Arsenate reductase from bacteria presents a binder with a chemically mixed site. Lysine, arginine and serine crowd one end, while isoleucine, prolines and a phenylalanine form a greasier patch beside a glutamate. A binder has to cover this surface while compensating the polar groups for the water they lose.

The target sequence: MSIIIYHNPKCSKSRTTLAILEQKNVDFEIIKYLENPPTINELKQLLIDLKLEARLLIRKGELEYKEKGLDDKHLTEDQLISAMVKTPKLIERPIVRTSKGVVIGRPPENIFSIL

The starting design, a 75-residue minibinder: SPFEGLNDEQKKPVLAVLGAIERGLDAIFLALVLKVRELRQAGKEKEAQETFDIKSGYFRKADAVDAMIQEVENQ

Folding the sequences together gives this model.
Amino acid sequence: MSIIIYHNPKCSKSRTTLAILEQKNVDFEIIKYLENPPTINELKQLLIDLKLEARLLIRKGELEYKEKGLDDKHLTEDQLISAMVKTPKLIERPIVRTSKGVVIGRPPENIFSIL
Amino acid sequence: SPFEGLNDEQKKPVLAVLGAIERGLDAIFLALVLKVRELRQAGKEKEAQETFDIKSGYFRKADAVDAMIQEVENQ
């Protein structure tokens, strides 16, 4: 399994996490998830491997969180996942996957646990 | 907000400066992340903890600059 970083170039933590990977001399793939969002199934698998409920991956500070009514507690896991796929800026970042697991690079040195 | 009322042309130079500051803070943060790791691998835990505390300060500074960038972009 190759190393994958779900990357936002405008995000400081995402850039710093990427810089750590670049210094490790390992093969990895960059996915700019704002331009190429994960599929619903990819995001479900990321959440399973992160051991996170979808609501804990959503960036609640985005205007779209309130505008789309995502604070409604009746929304299902699948509805929250679909919202993130349709509006990828809602997805917390960066997410890094390796053969050892998945972490969110906040702080960026979290990735050392899966390298 | 101190950035209230900026138009698109006024935003450009502000974002350019904030971006440069953020990238500088990121570079310092990364160097300190790597230094902490090096010191711990060498068994120099006291020096590693002192460096970790300094690194944490740069993390917070970069995070504060990022918040300002988002505020300007949202004007």

In the starting model, the binder's first helix sets E22 and D26 against target S12 and R15, then lays F29, L30, V33 and R37 across the region around target T16, I20, P108 and F112. Its second helix contributes K55, F59 and D63. No experiments stand behind these structures or outcomes; all are computed predictions.

Each mutant is made from, and compared with, the current lead, which at first is the starting design.

## Mutant 1: E22L

For the binder carrying E22L, predicted association with the target is less favorable than for the current lead. E22, on the first helix, rests against target S12 and forms a salt bridge with R15. Leucine has no charge to offer that arginine, a likely reason the mutant has no reliable modelled placement.

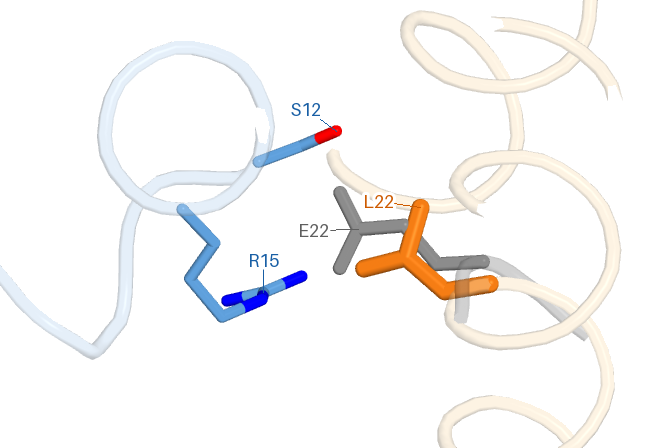
E22L beside target S12 and R15, with the old side chain in gray, the new one in orange and target residues in blue. Dashes in these pictures mark polar contacts in a single prediction; the text goes by what most predictions agree on, which may be fewer bonds.

## Mutant 2: L30H

If the binder acquires L30H, the complex is expected to be less stable. L30 makes a hydrophobic contact from the first helix to target I20. With histidine, the binding geometry becomes uncertain. A flat, polar ring is probably a poorer partner for isoleucine than leucine's branched hydrocarbon.

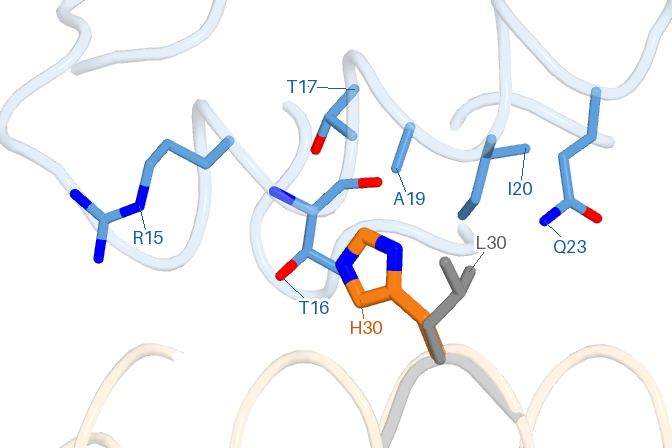
L30H overlaid on the lead's pose, near target T16, A19, I20 and Q23.

## Mutant 3: R23G and V33N

With R23G and V33N, the binder is predicted to bind more weakly than the current lead. On the first helix, R23 only grazes target R15, while V33 sits against E109 and F112. Glycine can loosen a helix, and asparagine puts a polar amide beside an aromatic ring. Either could explain why no clear docking arrangement emerges.

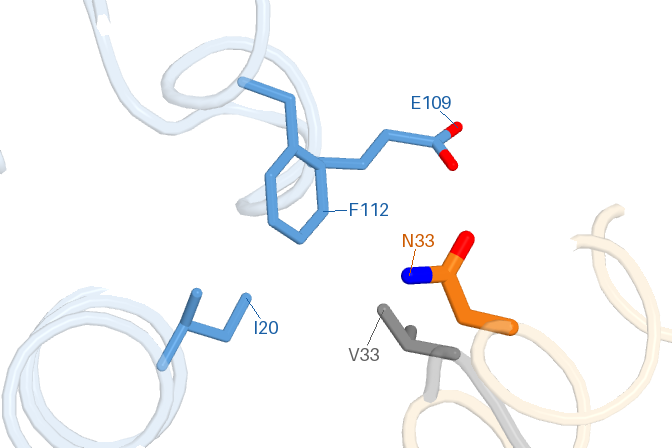
V33N with target I20, E109 and F112.

## Mutant 4: F59I

F59I appears to have little effect on predicted binding, and it is not carried forward. F59, on the second helix, lies against target K13 and P107; isoleucine meets S12 and K13 as the binder shifts.

Binder E22 and D26 give up their contacts with target S12 and lean on R15, binder D63 gains a hydrogen bond to S12, and binder L30 leaves target I20. These gains and losses may roughly cancel.

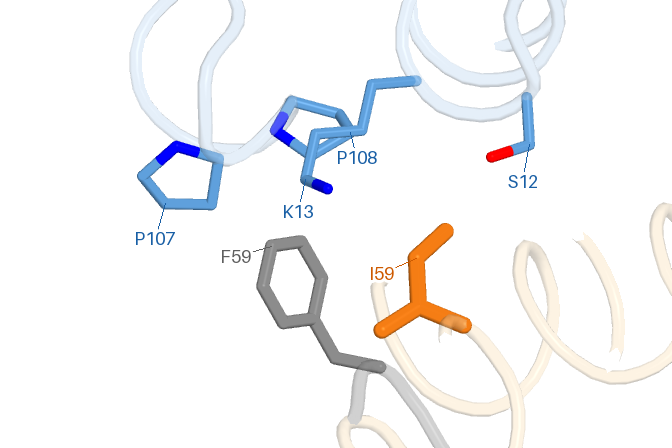
F59I among target S12, K13, P107 and P108.

## Mutant 5: V33A

With V33A, affinity for the target is expected to decrease. Alanine stays nonpolar and suits a helix, but it lacks the branches with which valine reaches target E109 and F112, and the complex is left poorly defined. The result suggests that side-chain bulk matters here.

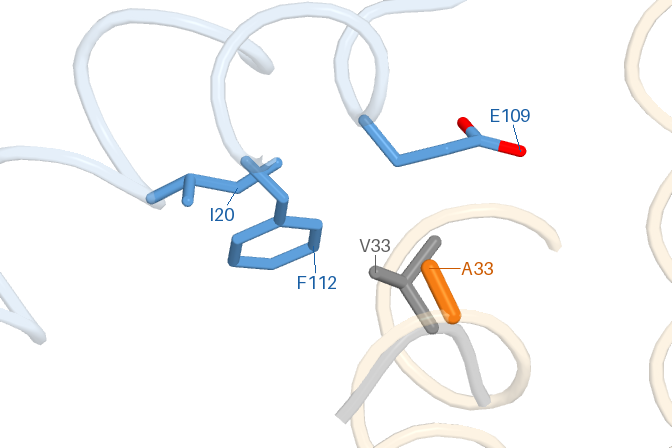
V33A facing target I20, E109 and F112.

## Mutant 6: D26N

For the D26N mutant, computed binding strength shrinks. D26, on the first helix, hydrogen-bonds to target S12 and forms a salt bridge with R15. Asparagine is nearly the same size and can still make hydrogen bonds, yet it yields no dependable pose. That points to the lost negative charge.

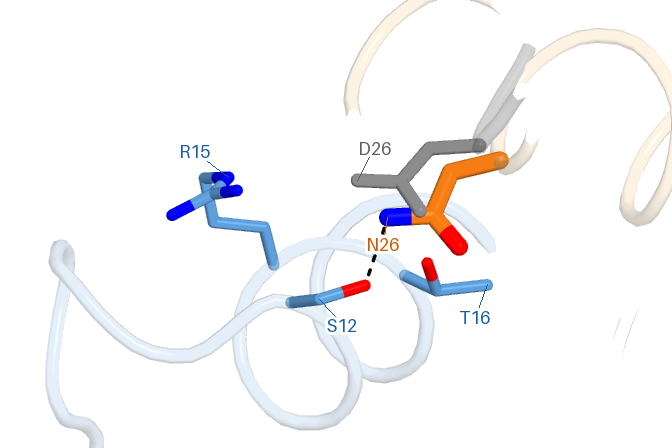
D26N next to target S12, R15 and T16.

## Mutant 7: E22Y and D63E

For the binder carrying E22Y and D63E, modelled association is disfavored relative to the current lead. Tyrosine replaces an acid paired with target R15 by a bulky neutral ring. On the second helix, D63E lengthens the acid paired with target K13. The mutant cannot be placed with confidence. The E22L result casts suspicion on the tyrosine, but neither change is tested alone.

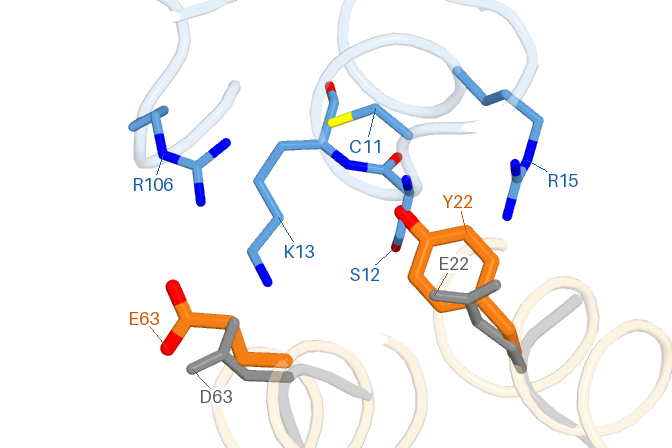
E22Y and D63E superimposed on the lead's pose, with target S12, K13, R15 and R106.

## Mutant 8: D26N and F29K

Should the binder take on D26N and F29K, the complex is predicted to be less stable. D26N again removes a charge facing target R15. F29K replaces a first-helix ring that covers target T16 and P108 with a flexible cation, which is costly to bury. The new contacts are uncertain, and since D26N is unfavorable alone, the lysine's share is unknown.

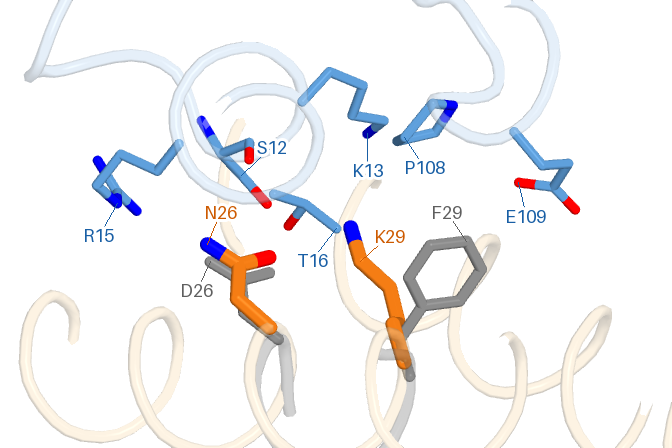
D26N and F29K laid over the lead's pose, near target S12, R15, T16 and P108.

## Mutant 9: K55E

With K55E, the binder is predicted to bind far more strongly, and it becomes the current lead. K55, on the second helix, forms a salt bridge with target E109; glutamate instead puts two negative charges close together, which would normally be a penalty.

Elsewhere, binder E22 moves its packing from target S12 to R15, L30 moves from target I20 to A19, F29 picks up target K13, and D26 loses its hydrogen bond to target S12. The binder may sit better overall, but the local contacts do not explain the gain.

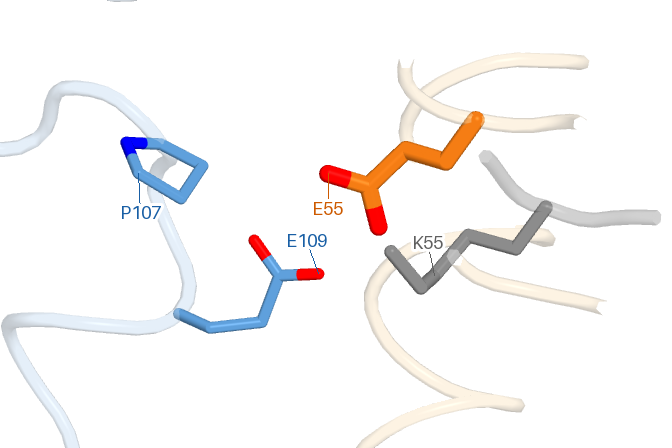
K55E beside target P107 and E109.

## Mutant 10: E22R

E22R appears to impair predicted binding severely. In the current lead, binder E22 both lies along target R15 and pairs with its charge. Arginine would turn that attraction into repulsion, and no convincing complex results. Leucine, tyrosine and arginine all lack the carboxylate, the simplest common explanation for the losses involving this position.

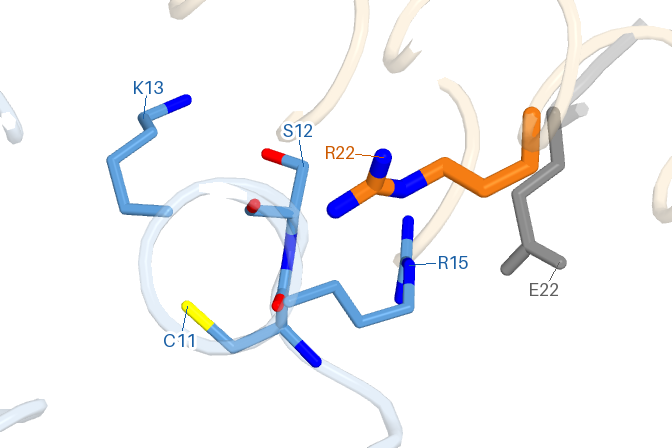
E22R overlaid on the lead's pose, with target C11, S12, K13 and R15.

## Mutant 11: V36K and D66W

Given V36K and D66W, affinity is expected to fall sharply. V36, on the first helix, only brushes target E109. D66, on the second, nestles against target C11 and S12, hydrogen-bonds to the serine's backbone and side chain, and forms a salt bridge with R15.

A large, neutral tryptophan cannot reproduce that polar network. This is a plausible cause, although the mutant's placement is unresolved and the lysine may contribute.

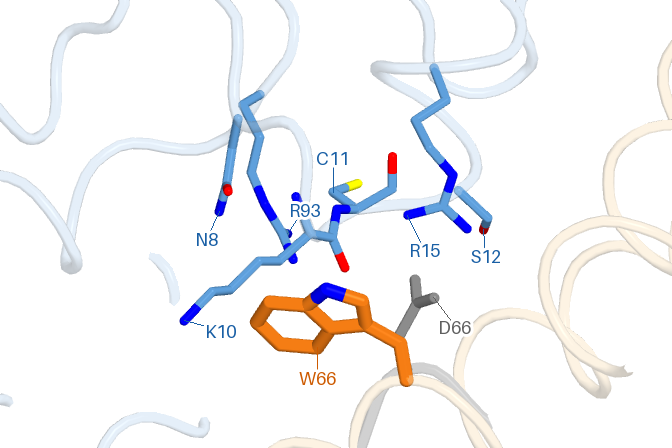
D66W superimposed on the lead's pose, near target K10, C11, S12 and R15.

## Mutant 12: D26E

For the D26E mutant, modelled binding strength drops steeply. The longer acid keeps the salt bridge to target R15 and adds packing and a hydrogen bond with S12, which looks attractive locally.

However, binder R23 now presses against the like-charged target R15. Binder E22, F29 and V33 lose packing against target R15, K13 and P108 respectively, though L30 regains target I20. The extra methylene seems to cost more across the interface than it earns nearby.

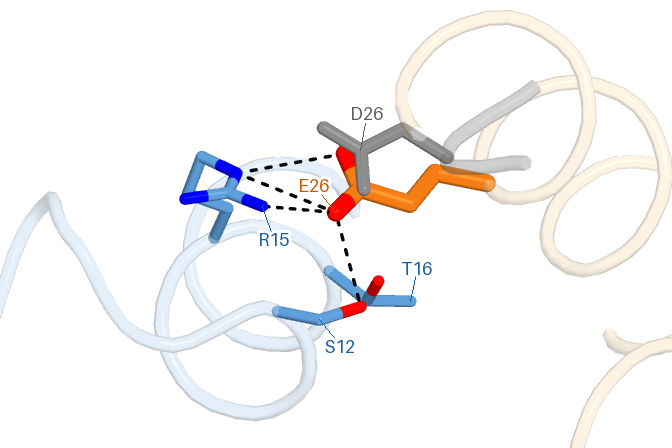
D26E with target S12, R15 and T16.

## Mutant 13: L34Q and E73Y

For the binder carrying L34Q and E73Y, predicted association is strongly disfavored relative to the current lead. L34, on the first helix, lightly touches target I20, Q23 and F112, while E73, on the second, forms a salt bridge with target K10. Glutamine makes a greasy edge more polar, and tyrosine removes a charge. With no trustworthy pose and both changes made together, the cause stays open.

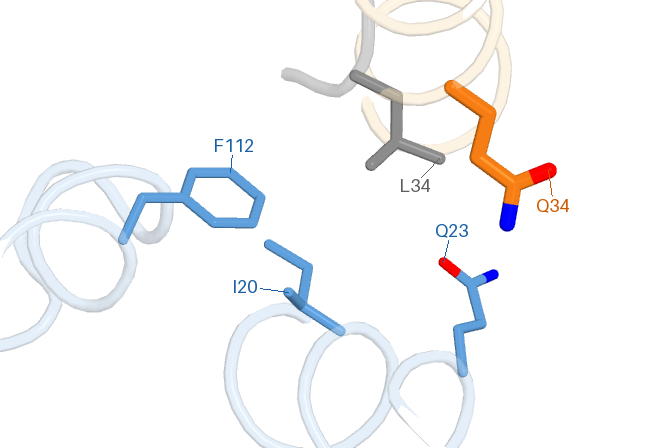
L34Q near target I20, Q23 and F112.

## Mutant 14: D63G and D66S

Assuming the binder acquires D63G and D66S, the complex is expected to be much less stable. Binder D63 pairs with target K13 and R106, and D66 engages target C11, S12 and R15. Both acids disappear from this positive region, and glycine may also weaken the second helix. Either change could account for the ill-defined binding mode.

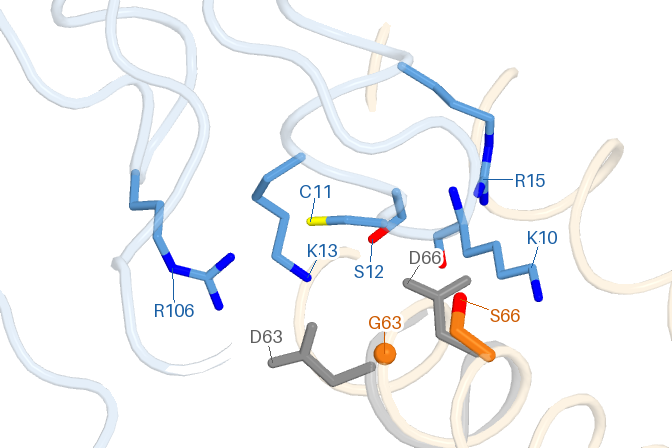
D63G and D66S laid over the lead's pose, with target S12, K13, R15 and R106.

## Mutant 15: F29L and R37E

With F29L and R37E, the binder is predicted to bind far more strongly, so both changes join K55E in the current lead. Binder F29 contacts target K13, T16 and P108, whereas leucine hardly reaches T16. Position 37 rests on target F112 before and after.

Binder V33 gains target T16 and I20, and L30 trades T16 for I20. Binder F59 loses target R106, and E73 loses its salt bridge to target K10. A smaller residue at 29 may let its neighbors settle closer, or the charge reversal at 37 may help; the two cannot be separated here.

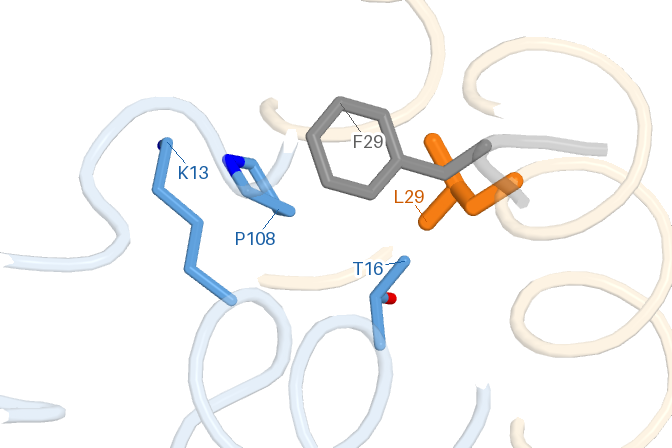
F29L beside target K13, T16 and P108.

## Mutant 16: E37I

E37I appears to leave predicted binding about the same, and the lead keeps glutamate. Isoleucine retains the contact with target F112 and adds E109, while binder V33 slips off target T16. Position 37 therefore seems not to need a negative charge, perhaps because either side chain offers enough hydrocarbon to the ring.

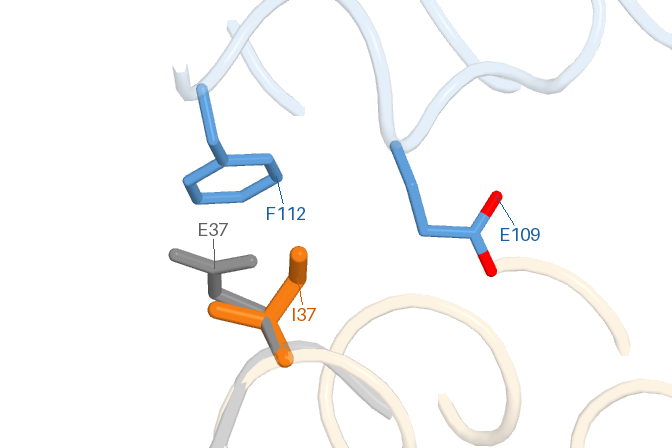
E37I with target E109 and F112.

## Mutant 17: E55S

With E55S, affinity is expected to stay roughly put, and the lead is unchanged. Serine scarcely reaches target E109 and removes the like-charge pairing, with no evident benefit. This suggests that K55E helps by removing lysine more than by adding an acid, although the two changes are made in different backgrounds.

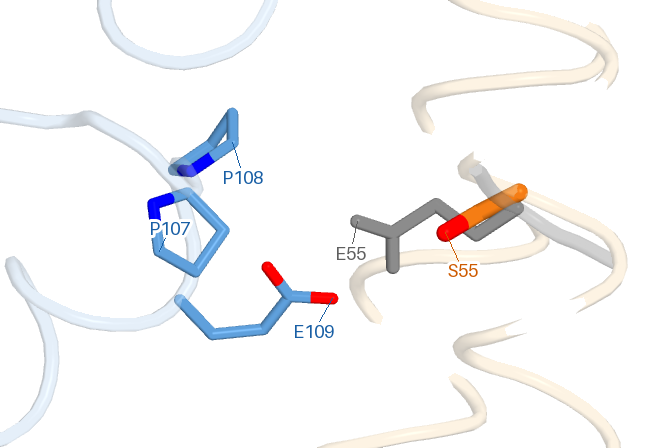
E55S near target P107, P108 and E109.

## What this target wants

The best design overall carries F29L, R37E and K55E, and its predicted binding is far better than that of the start, with a confidently modelled interface.

Its sequence: SPFEGLNDEQKKPVLAVLGAIERGLDAILLALVLKVEELRQAGKEKEAQETFDIESGYFRKADAVDAMIQEVENQ

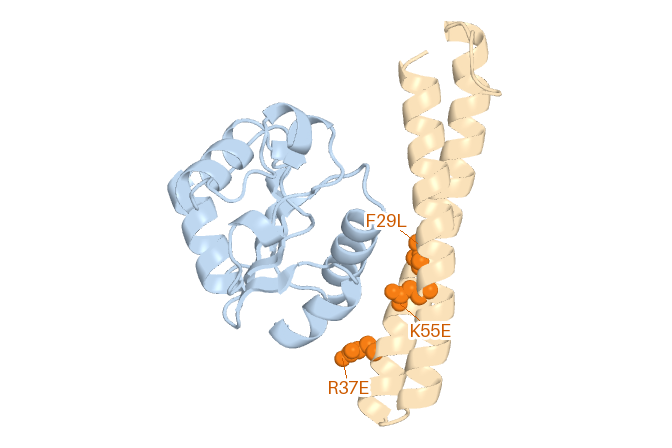
The whole final complex, with the target in pale blue, the binder in pale orange and the side chains changed by F29L, R37E and K55E as orange spheres.

The predictions favor a cluster of binder acids around target R15, supplied by E22, D26 and D66, with D63 hydrogen-bonding to target S12 nearby. Length counts as well as charge: at position 26, aspartate is preferred to both asparagine and glutamate.

Next to this cluster, they favor nonpolar packing. Binder L30 covers target A19 and I20, and V33 fits among target T16, I20, P108, E109 and F112. Binder V36 and F52 flank target E109, while F59 spans target S12, K13, T16 and P108; isoleucine does about as well at 59 in the starting background.

At binder position 55, glutamate is favored over lysine, and serine serves similarly. Leucine at 29 together with glutamate or isoleucine at 37 is favored over the starting pair. The changes to avoid, by these predictions, are neutralizing or reversing the acids facing target R15, making binder L30 polar, shrinking V33, and restoring lysine at 55 for the sake of its salt bridge.